# Mutations of a minibinder against a melon pectinesterase inhibitor domain

The target was a pectinesterase inhibitor domain-containing protein from melon, Cucumis melo. Its binding site was a largely helical surface on which aliphatic side chains lay among polar and charged ones.

Target sequence: MAADSGNKDRINRICRQMEEFAFCSQTFHRSLKGGSADYIGLTGIANNQAYTKATSTFGYVEELLRSVSDPTLKNALIVCENAYKVVKDSFGEGIQSFAQRDYRGMLNAERIAPRAQASCTSIFSTTPPPKQNPLSQINREMRILIAMAIVSGSSIG

Starting sequence of the 66-residue binder: MISFPEFAKELAKEAKKELKKRGVDLKDPTVKIVLSIIARERYAQAGYNELTDGIDKDELFSELLK

Structure prediction before any mutation:
């Protein structure tokens, strides 16, 4: 196990727990722009990244729904629209608690996000599956961002 | 506080209306799955837990399909 030596060690400790270390590490370092952060700062970054991704994905899914004609894909996107609304609202509420230094309240608000996001991922694997998955990479990245926020937030203290 | 049967009835009305607008055939058996997923996640979003609140799956489907 590598020794902690400040900012890089905290990021590595979080990102070792992620499905994709590189995505996690690049996300934190891009947001820091050469600066440093403790676990509170990293939690703030992860919260904002998760909220922003969920908000943009919610809008993208609604855009896809305006043009989709395939019934199977349409049903999947409706599940995903709901999932991303829940994720967005969860992180919006979590960010408010975080701003008040209520980290337990933040984690409580965000605890429903993993299952909500998973409902979108899972609908693309159920019978019958849609012919294509326009959210495959988006869902993978969203899952990691949610985990980054929860793991970072759980490390405060 | 609204009970789950009341919550499910209101959700089902709104969801069915939206599904119809989007051209979904409400007689398609997959609509039950879609509605149950939506209801479960919205129920959790409202601060309830369907597992600890003792909600029966058949009761959920019954309210969603009325």
């Amino acid at each position: 196990m590598a020794a902690d030596s400040g900012n890089k060690d905290r990021i590595n400790r979080i990102c070792r727990q992620m499905e994709e270390f590189a995505f996690c590490s690049q996300t934190f370092h891009r947001s820091l722009k050469g600066g440093s952060a403790d676990y509170i700062g990293l939690t703030g970054i992860a919260n904002n990244q998760a909220y922003t991704k969920a908000t943009s994905t919610f809008g993208y899914v609604e855009e896809l729904l305006r043009s989709v004609s395939d019934p199977t894909l349409k049903n999947a996107l409706i599940v995903c629209e709901n999932a991303y609304k829940v994720v967005k609202d969860s992180f919006g509420e979590g960010i408010q608690s975080f701003a008040q230094r209520d980290y337990r309240g933040m984690l409580n608000a965000e605890r429903i996000a993993p299952r909500a996001q998973a409902s979108c991922t899972s609908i693309f694997s159920t019978t019958p599956p849609p012919k294509q998955n326009p959210l495959s990479q988006i869902n993978r990245e969203m899952r990691i961002l949610i985990a980054m926020a929860i793991v970072s937030g759980s490390s405060i203290g | 506080m609204i009970s789950f049967p009341e919550f499910a009835k209101e959700l089902a009305k709104e969801a069915k209306k939206e599904l119809k607008k989007r051209g979904v055939d409400l007689k398609d058996p997959t609509v039950k799955i879609v509605l149950s997923i939506i209801a479960r996640e919205r129920y959790a979003q409202a601060g309830y837990n369907e597992l600890t609140d003792g909600i029966d799956k058949d009761e959920l489907f019954s309210e969603l399909l009325k």

The binder's first helix met target K74, I78 and E81, while its second lay across target N75, V79, N82, V86, I112 and R115. Structures and binding changes alike were computed, not measured in the laboratory. Each variant was made from, and compared with, the best design up to that point, called the working design.

1. I38Q replaced a second-helix isoleucine that rested against target N82. The prediction made it a heavy loser for binding, and no reliable pose emerged. Although its neighbour on the target was polar, this position apparently needed the shape or nonpolar surface of isoleucine more than another amide.

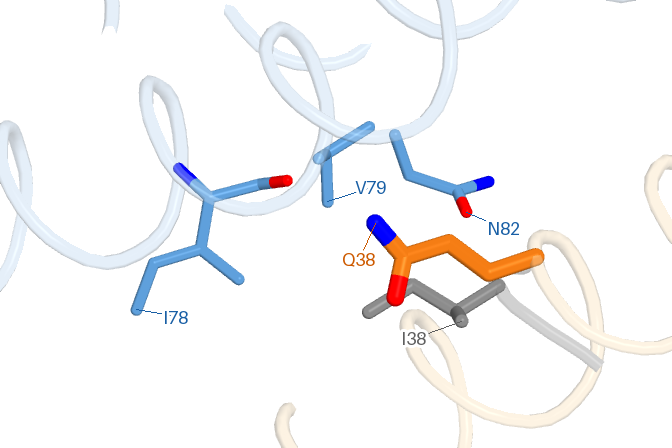
I38Q, laid onto the earlier design's pose, with the old side chain gray, the new one orange and target I78, V79 and N82 blue. These views use one predicted model apiece and draw its polar contacts as dashes; the text follows the consensus of the predictions, so the two can differ.

2. R22M removed a first-helix arginine that lay against target I78, formed a salt bridge with target E81 and made a backbone hydrogen bond to target K74. With methionine introduced, predicted binding weakened greatly. The binder could not be placed with confidence. Methionine offered a long chain but no charge, suggesting that the positive tip mattered.

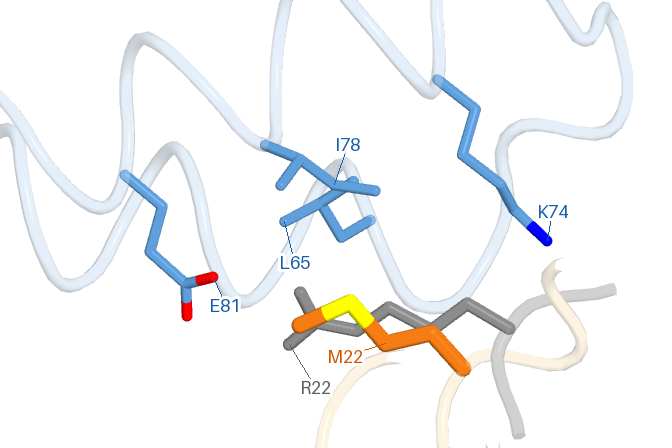
R22M beside target L65, K74, I78 and E81.

3. R22K exchanged the same arginine, with its contacts to target K74, I78 and E81, for lysine. Swapping it in left a stronger predicted binder, which became the working design. Lysine kept all three interactions, consistent with a need for a long, positive side chain, but the contacts did not explain its advantage over arginine.

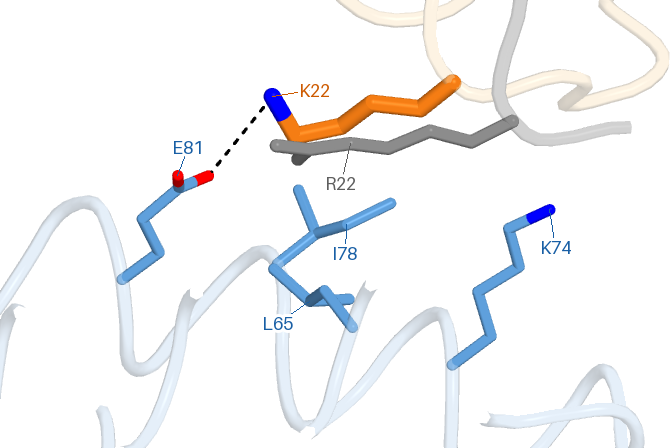
R22K beside target L65, K74, I78 and E81.

4. R40I replaced a second-helix arginine that pressed against target R115 despite their like charges. The modelled interface was far worse than that of the working design, and its geometry was uncertain. Removing an apparent repulsion had not helped, for reasons the contacts left unclear.

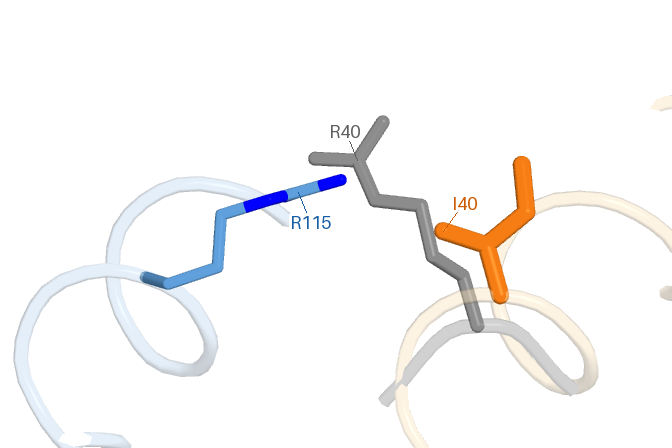
R40I near target R115.

5. E41N altered a second-helix glutamate that touched target R115 and A116 and formed a salt bridge with the former. Under this mutation, predicted affinity went up sharply, and it was carried forward. N41 stayed against target A116 and gained a hydrogen bond to target S119. Elsewhere, binder D28 gained a hydrogen bond to target N75, while binder R42 lost its packing against target N82 and binder E50 its salt bridge to target R115. A short, neutral amide seemed to suit this spot better than an acid, even at the cost of ion pairs.

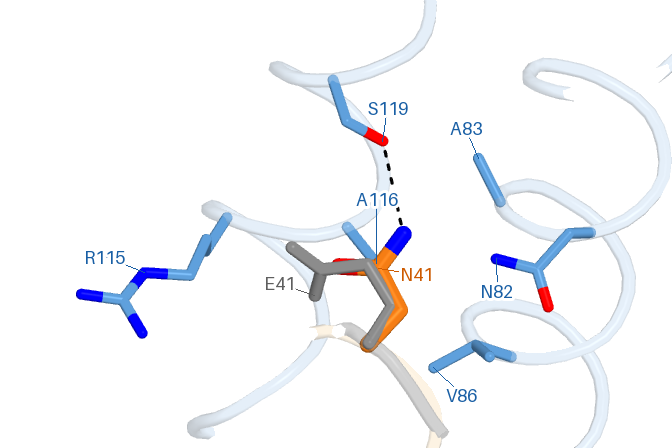
E41N among target N82, R115, A116 and S119.

6. I37G+I38V+R40K changed second-helix residues that touched target V79, N82 and R115, respectively. The combination was a predicted loser by a wide margin and gave no dependable pose. Trimming both isoleucines removed nonpolar surface, and glycine may have loosened the helix, but no single mutation could be blamed.

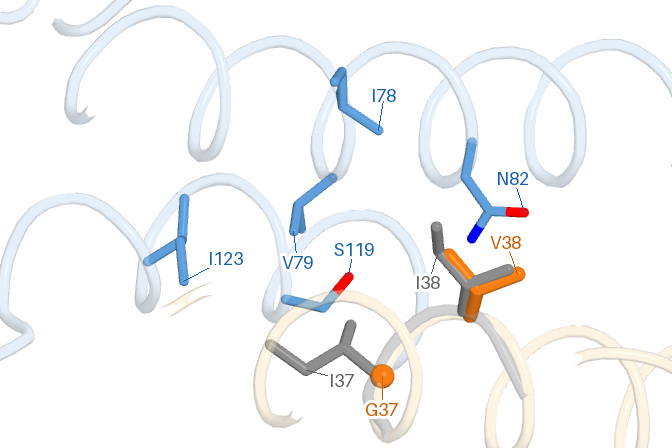
I37G and I38V, laid onto the earlier design's pose, near target I78, V79, N82 and I123.

7. A39G+R40K+N41D changed an alanine with no steady target contact, the arginine beside target R115 and the asparagine bonded to target S119. Once these were introduced, modelled binding weakened greatly. D41 kept that bond and formed a salt bridge with target R115, which K40 only grazed. However, binder D28 lost its bond to target N75, and binder Q45 lost its contacts with target D89 and I112. The new ion pair apparently could not offset the other changes.

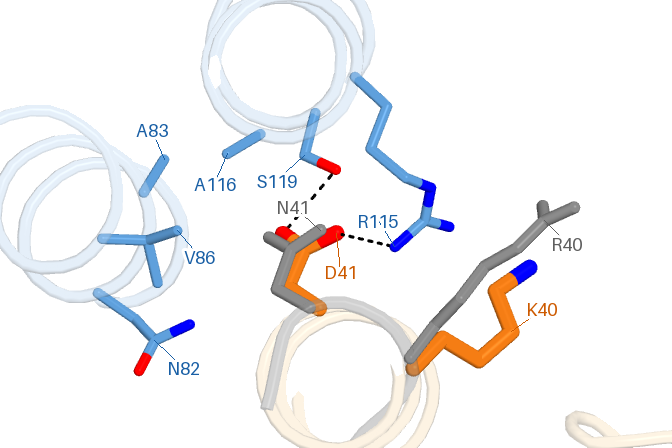
R40K and N41D near target N82, R115, A116 and S119.

8. I37F+I38W+Y43V enlarged the residues against target V79 and N82 and shortened a second-helix tyrosine that had no lasting target contact. Swapping these in left a far weaker predicted binder. F37 extended its contacts to target S119, S122 and I123, and W38 added a backbone hydrogen bond to target N82, but binder D28 lost its bond to target N75. The large rings may have shifted how the helix sat.

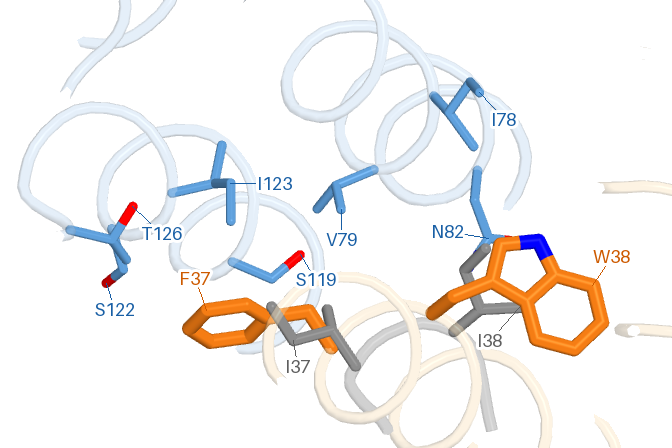
I37F and I38W against target V79, N82, S119, S122 and I123.

9. Q45E put a charge on a second-helix residue that hydrogen-bonded to target D89 and leaned on target I112. The computed interface was much poorer than the working design's. E45 still touched target I112, but the hydrogen bond gave way to a close approach of two acids, and binder D28 lost its bond to target N75. Trading a hydrogen-bond donor for a repelling charge was the likely cause.

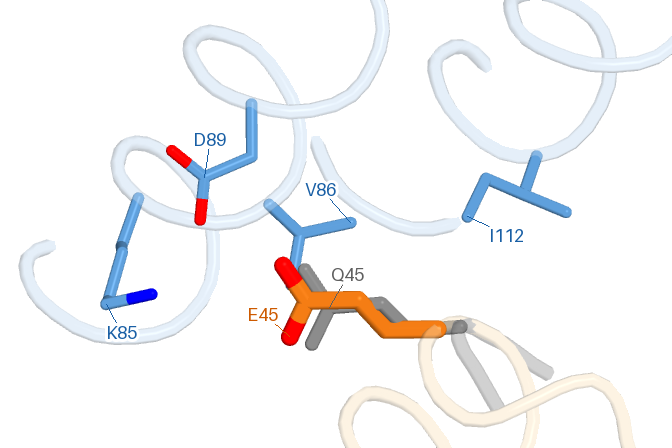
Q45E near target K85, V86, D89 and I112.

10. I38W, now alone, replaced the isoleucine against target N82. Under this mutation, expected affinity fell steeply. Tryptophan kept that contact and added a backbone hydrogen bond, and binder E50 regained its salt bridge to target R115, yet binder D28 lost its bond to target N75. Together with I38Q, this suggested a position suited to a compact, nonpolar side chain.

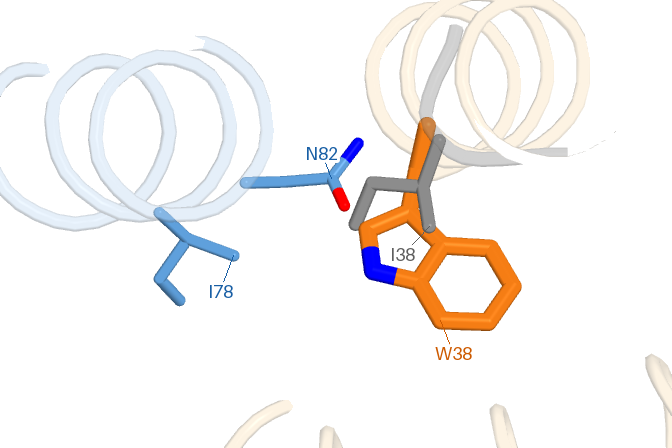
I38W beside target I78 and N82.

11. N41D, also alone, turned the amide against target A116 and S119 into an acid. The prediction marked it a severe loser for binding. D41 kept both contacts, although the bond from binder D28 to target N75 disappeared. Since asparagine outperformed both glutamate and the similarly sized aspartate, its neutrality or its ability to donate hydrogen bonds probably mattered more than length alone.

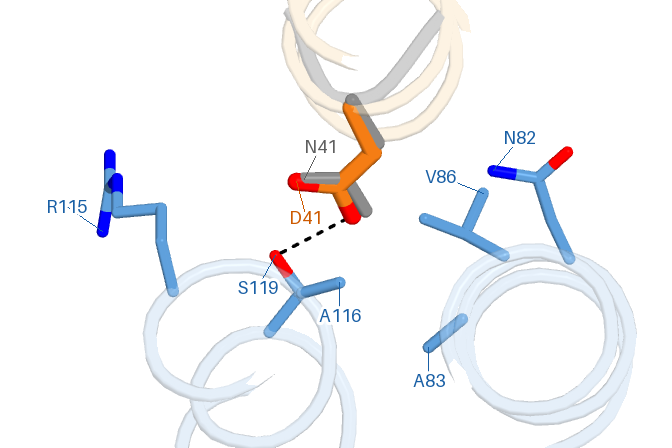
N41D among target N82, R115, A116 and S119.

12. G23P+R42H+A44I changed a loop glycine that brushed target K74, a second-helix arginine near the like-charged target K85 and an alanine against target I112. With these introduced, predicted binding weakened drastically, and no trustworthy pose remained. Proline might have strained the loop, or isoleucine crowded the interface, but the effects could not be separated.

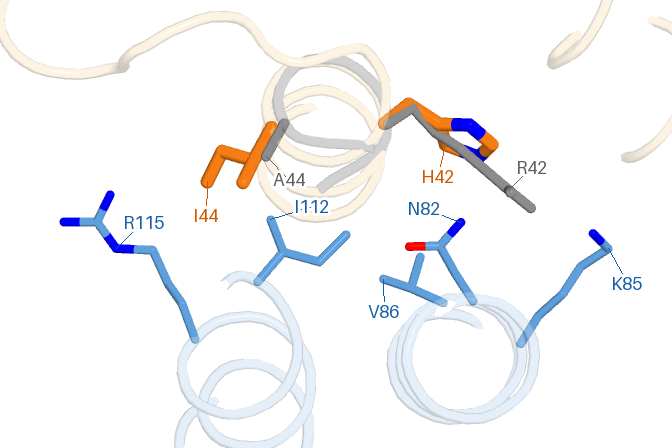
R42H and A44I near target K85, V86, I112 and R115.

13. L51P+D53G+K57P altered two loop residues and one in the third helix, none in steady contact with the target. Swapping them in gave a stronger predicted binder and a new working design. The new residues made no steady contacts either, but binder R42 settled against target V86, and binder E50 regained its salt bridge to target R115 as binder R40 ceased to pack there. Proline restricts a backbone and glycine permits unusual turns, so the set may have acted through the shape of the loop.

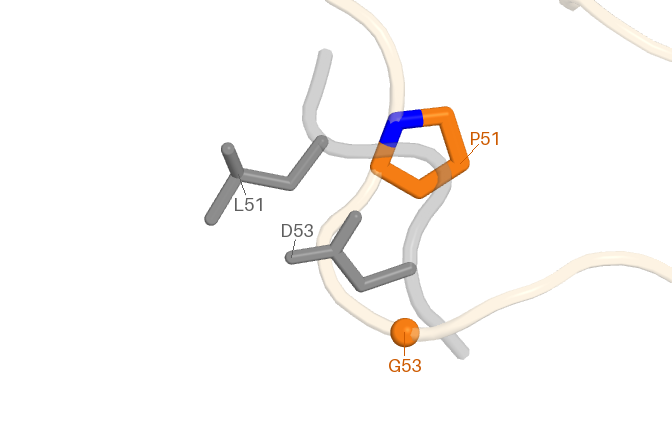
L51P and D53G, with no target residue close enough to be drawn.

14. T30S+I37Y+I38L changed a second-helix threonine that lightly touched target N75 and P128, along with the isoleucines against target V79 and N82. The predicted interface fell far short of the working design's. S30 hydrogen-bonded to target N75, Y37 spread onto target S119, S122 and I123, and L38 stayed against target N82. Meanwhile binder D28, R42 and Q45 lost their respective contacts with target N75, V86 and I112, which may have outweighed the gains.

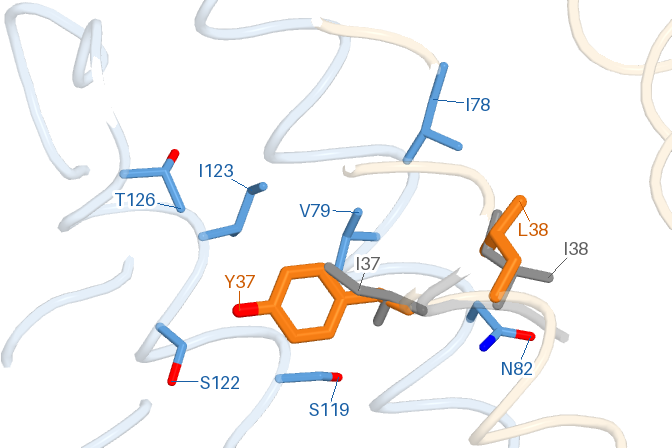
I37Y and I38L against target V79, N82, S119, S122 and I123.

15. K17E reversed the charge of a first-helix residue with no persistent target contact. Under this mutation, predicted affinity held about steady, and the working design kept its lysine. E17 also stayed out of the interface, which probably explained the tolerance.

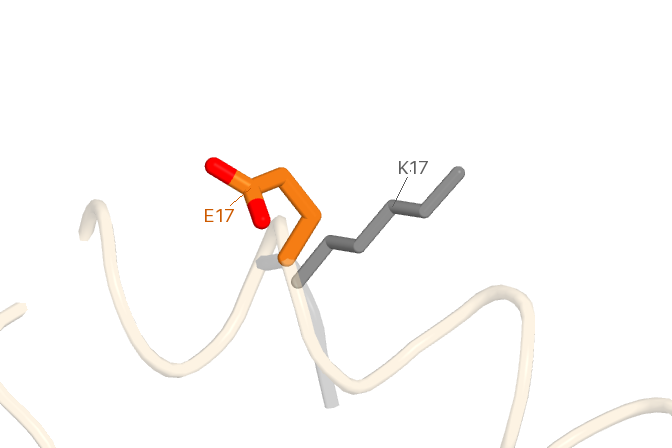
K17E, with no target residue near enough to be shown.

16. K22V shortened the lysine that lay along target I78 and made a backbone hydrogen bond to target K74, though it no longer formed a steady salt bridge with target E81. It was a heavy loser for predicted binding. Valine preserved the backbone bond but lost the contact with target I78, suggesting that reach mattered here as well as charge.

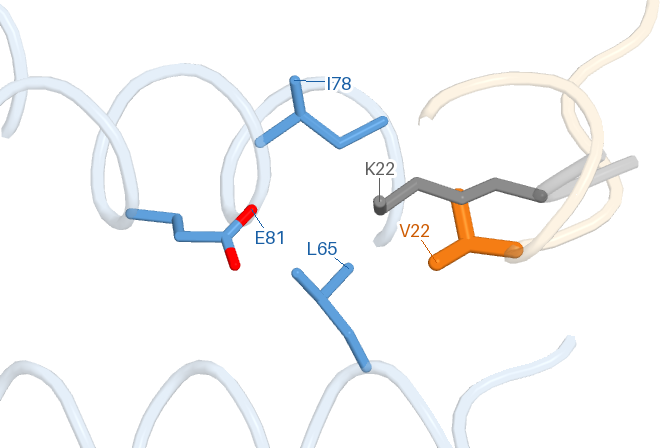
K22V beside target L65, I78 and E81.

17. K22Y+G23Y+A44V enlarged the same lysine, the glycine that skimmed target K74 and the alanine against target I112. When these were introduced, computed binding weakened greatly. Y22 touched target L65 and I78, kept the backbone bond and hydrogen-bonded to target E81. Y23 and V44 retained their predecessors' contacts, while binder R42 left target V86. Lost charge or added bulk could have been responsible, but the contacts did not settle the matter.

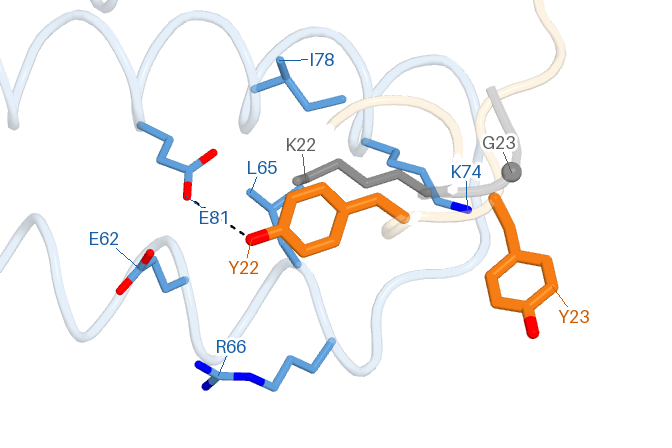
K22Y and G23Y near target L65, K74, I78 and E81.

18. T30Q+V34Q+I38T changed the threonine that grazed target N75 and P128, a valine against target N75 and V79, and the isoleucine against target N82. Swapping these in left a much weaker predicted binder. Q30 hydrogen-bonded to target T72, Q34 bonded to target N75 while touching target I78 and V79, and T38 remained against target N82. Binder D28 and R42 lost their contacts with target N75 and V86. Polar groups must shed water to enter an interface, and the new bonds perhaps did not repay that cost.

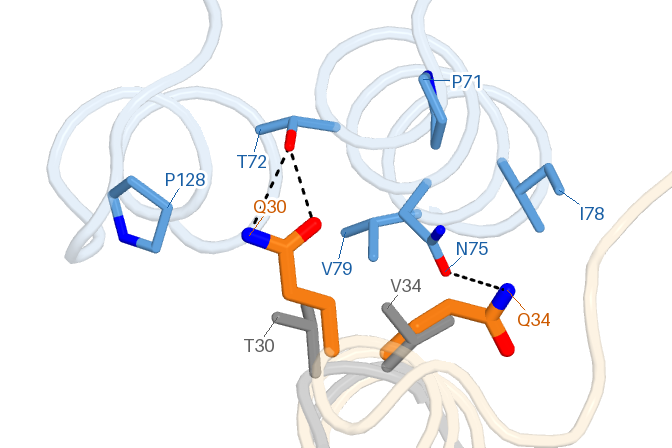
T30Q and V34Q near target T72, N75, I78, V79 and P128.

The best design overall was variant 13, which carried R22K+E41N+L51P+D53G+K57P. It was predicted to bind far better than the starting design, and its interface was modelled with confidence.

Final sequence: MISFPEFAKELAKEAKKELKKKGVDLKDPTVKIVLSIIARNRYAQAGYNEPTGGIDPDELFSELLK

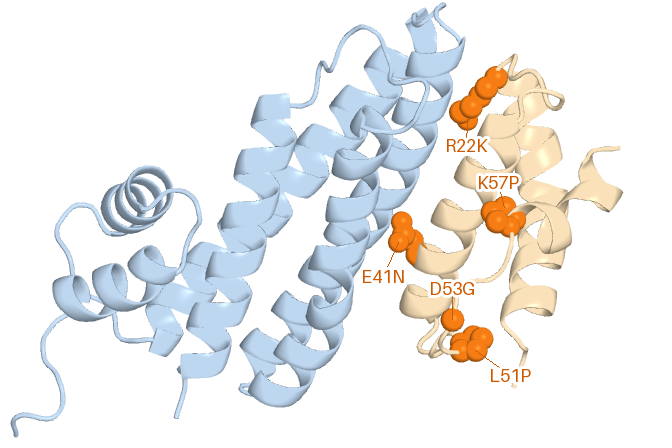
The final complex, with the target pale blue, the binder pale orange and the side chains that differ from the start as orange spheres.

The predictions favored a binder that covered target I78 with L19 and K22, target V79 with V34 and I37, and target N82 with I38. Binder position 22 did best with a long, positive side chain, especially lysine. Position 38 did best with isoleucine, and both a polar amide and a bulky ring fared poorly there. Binder V34, I37 and the small A44, which met target I112, seemed worth keeping, although they were changed only in combinations.

Among polar contacts, the predictions favored neutral amides at binder positions 41 and 45. In the final design, N41 hydrogen-bonded to target N82 and S119, and Q45 to target D89. The bond from binder D28 to target N75 was missing from many poorer variants, though its own contribution was never isolated. Keeping binder R40 was also favored, as was the set of proline and glycine mutations outside the interface. The changes to avoid were acids at binder positions 41 and 45, short or uncharged residues at 22, and bulky or polar replacements along the second helix's aliphatic face, even when they added contacts.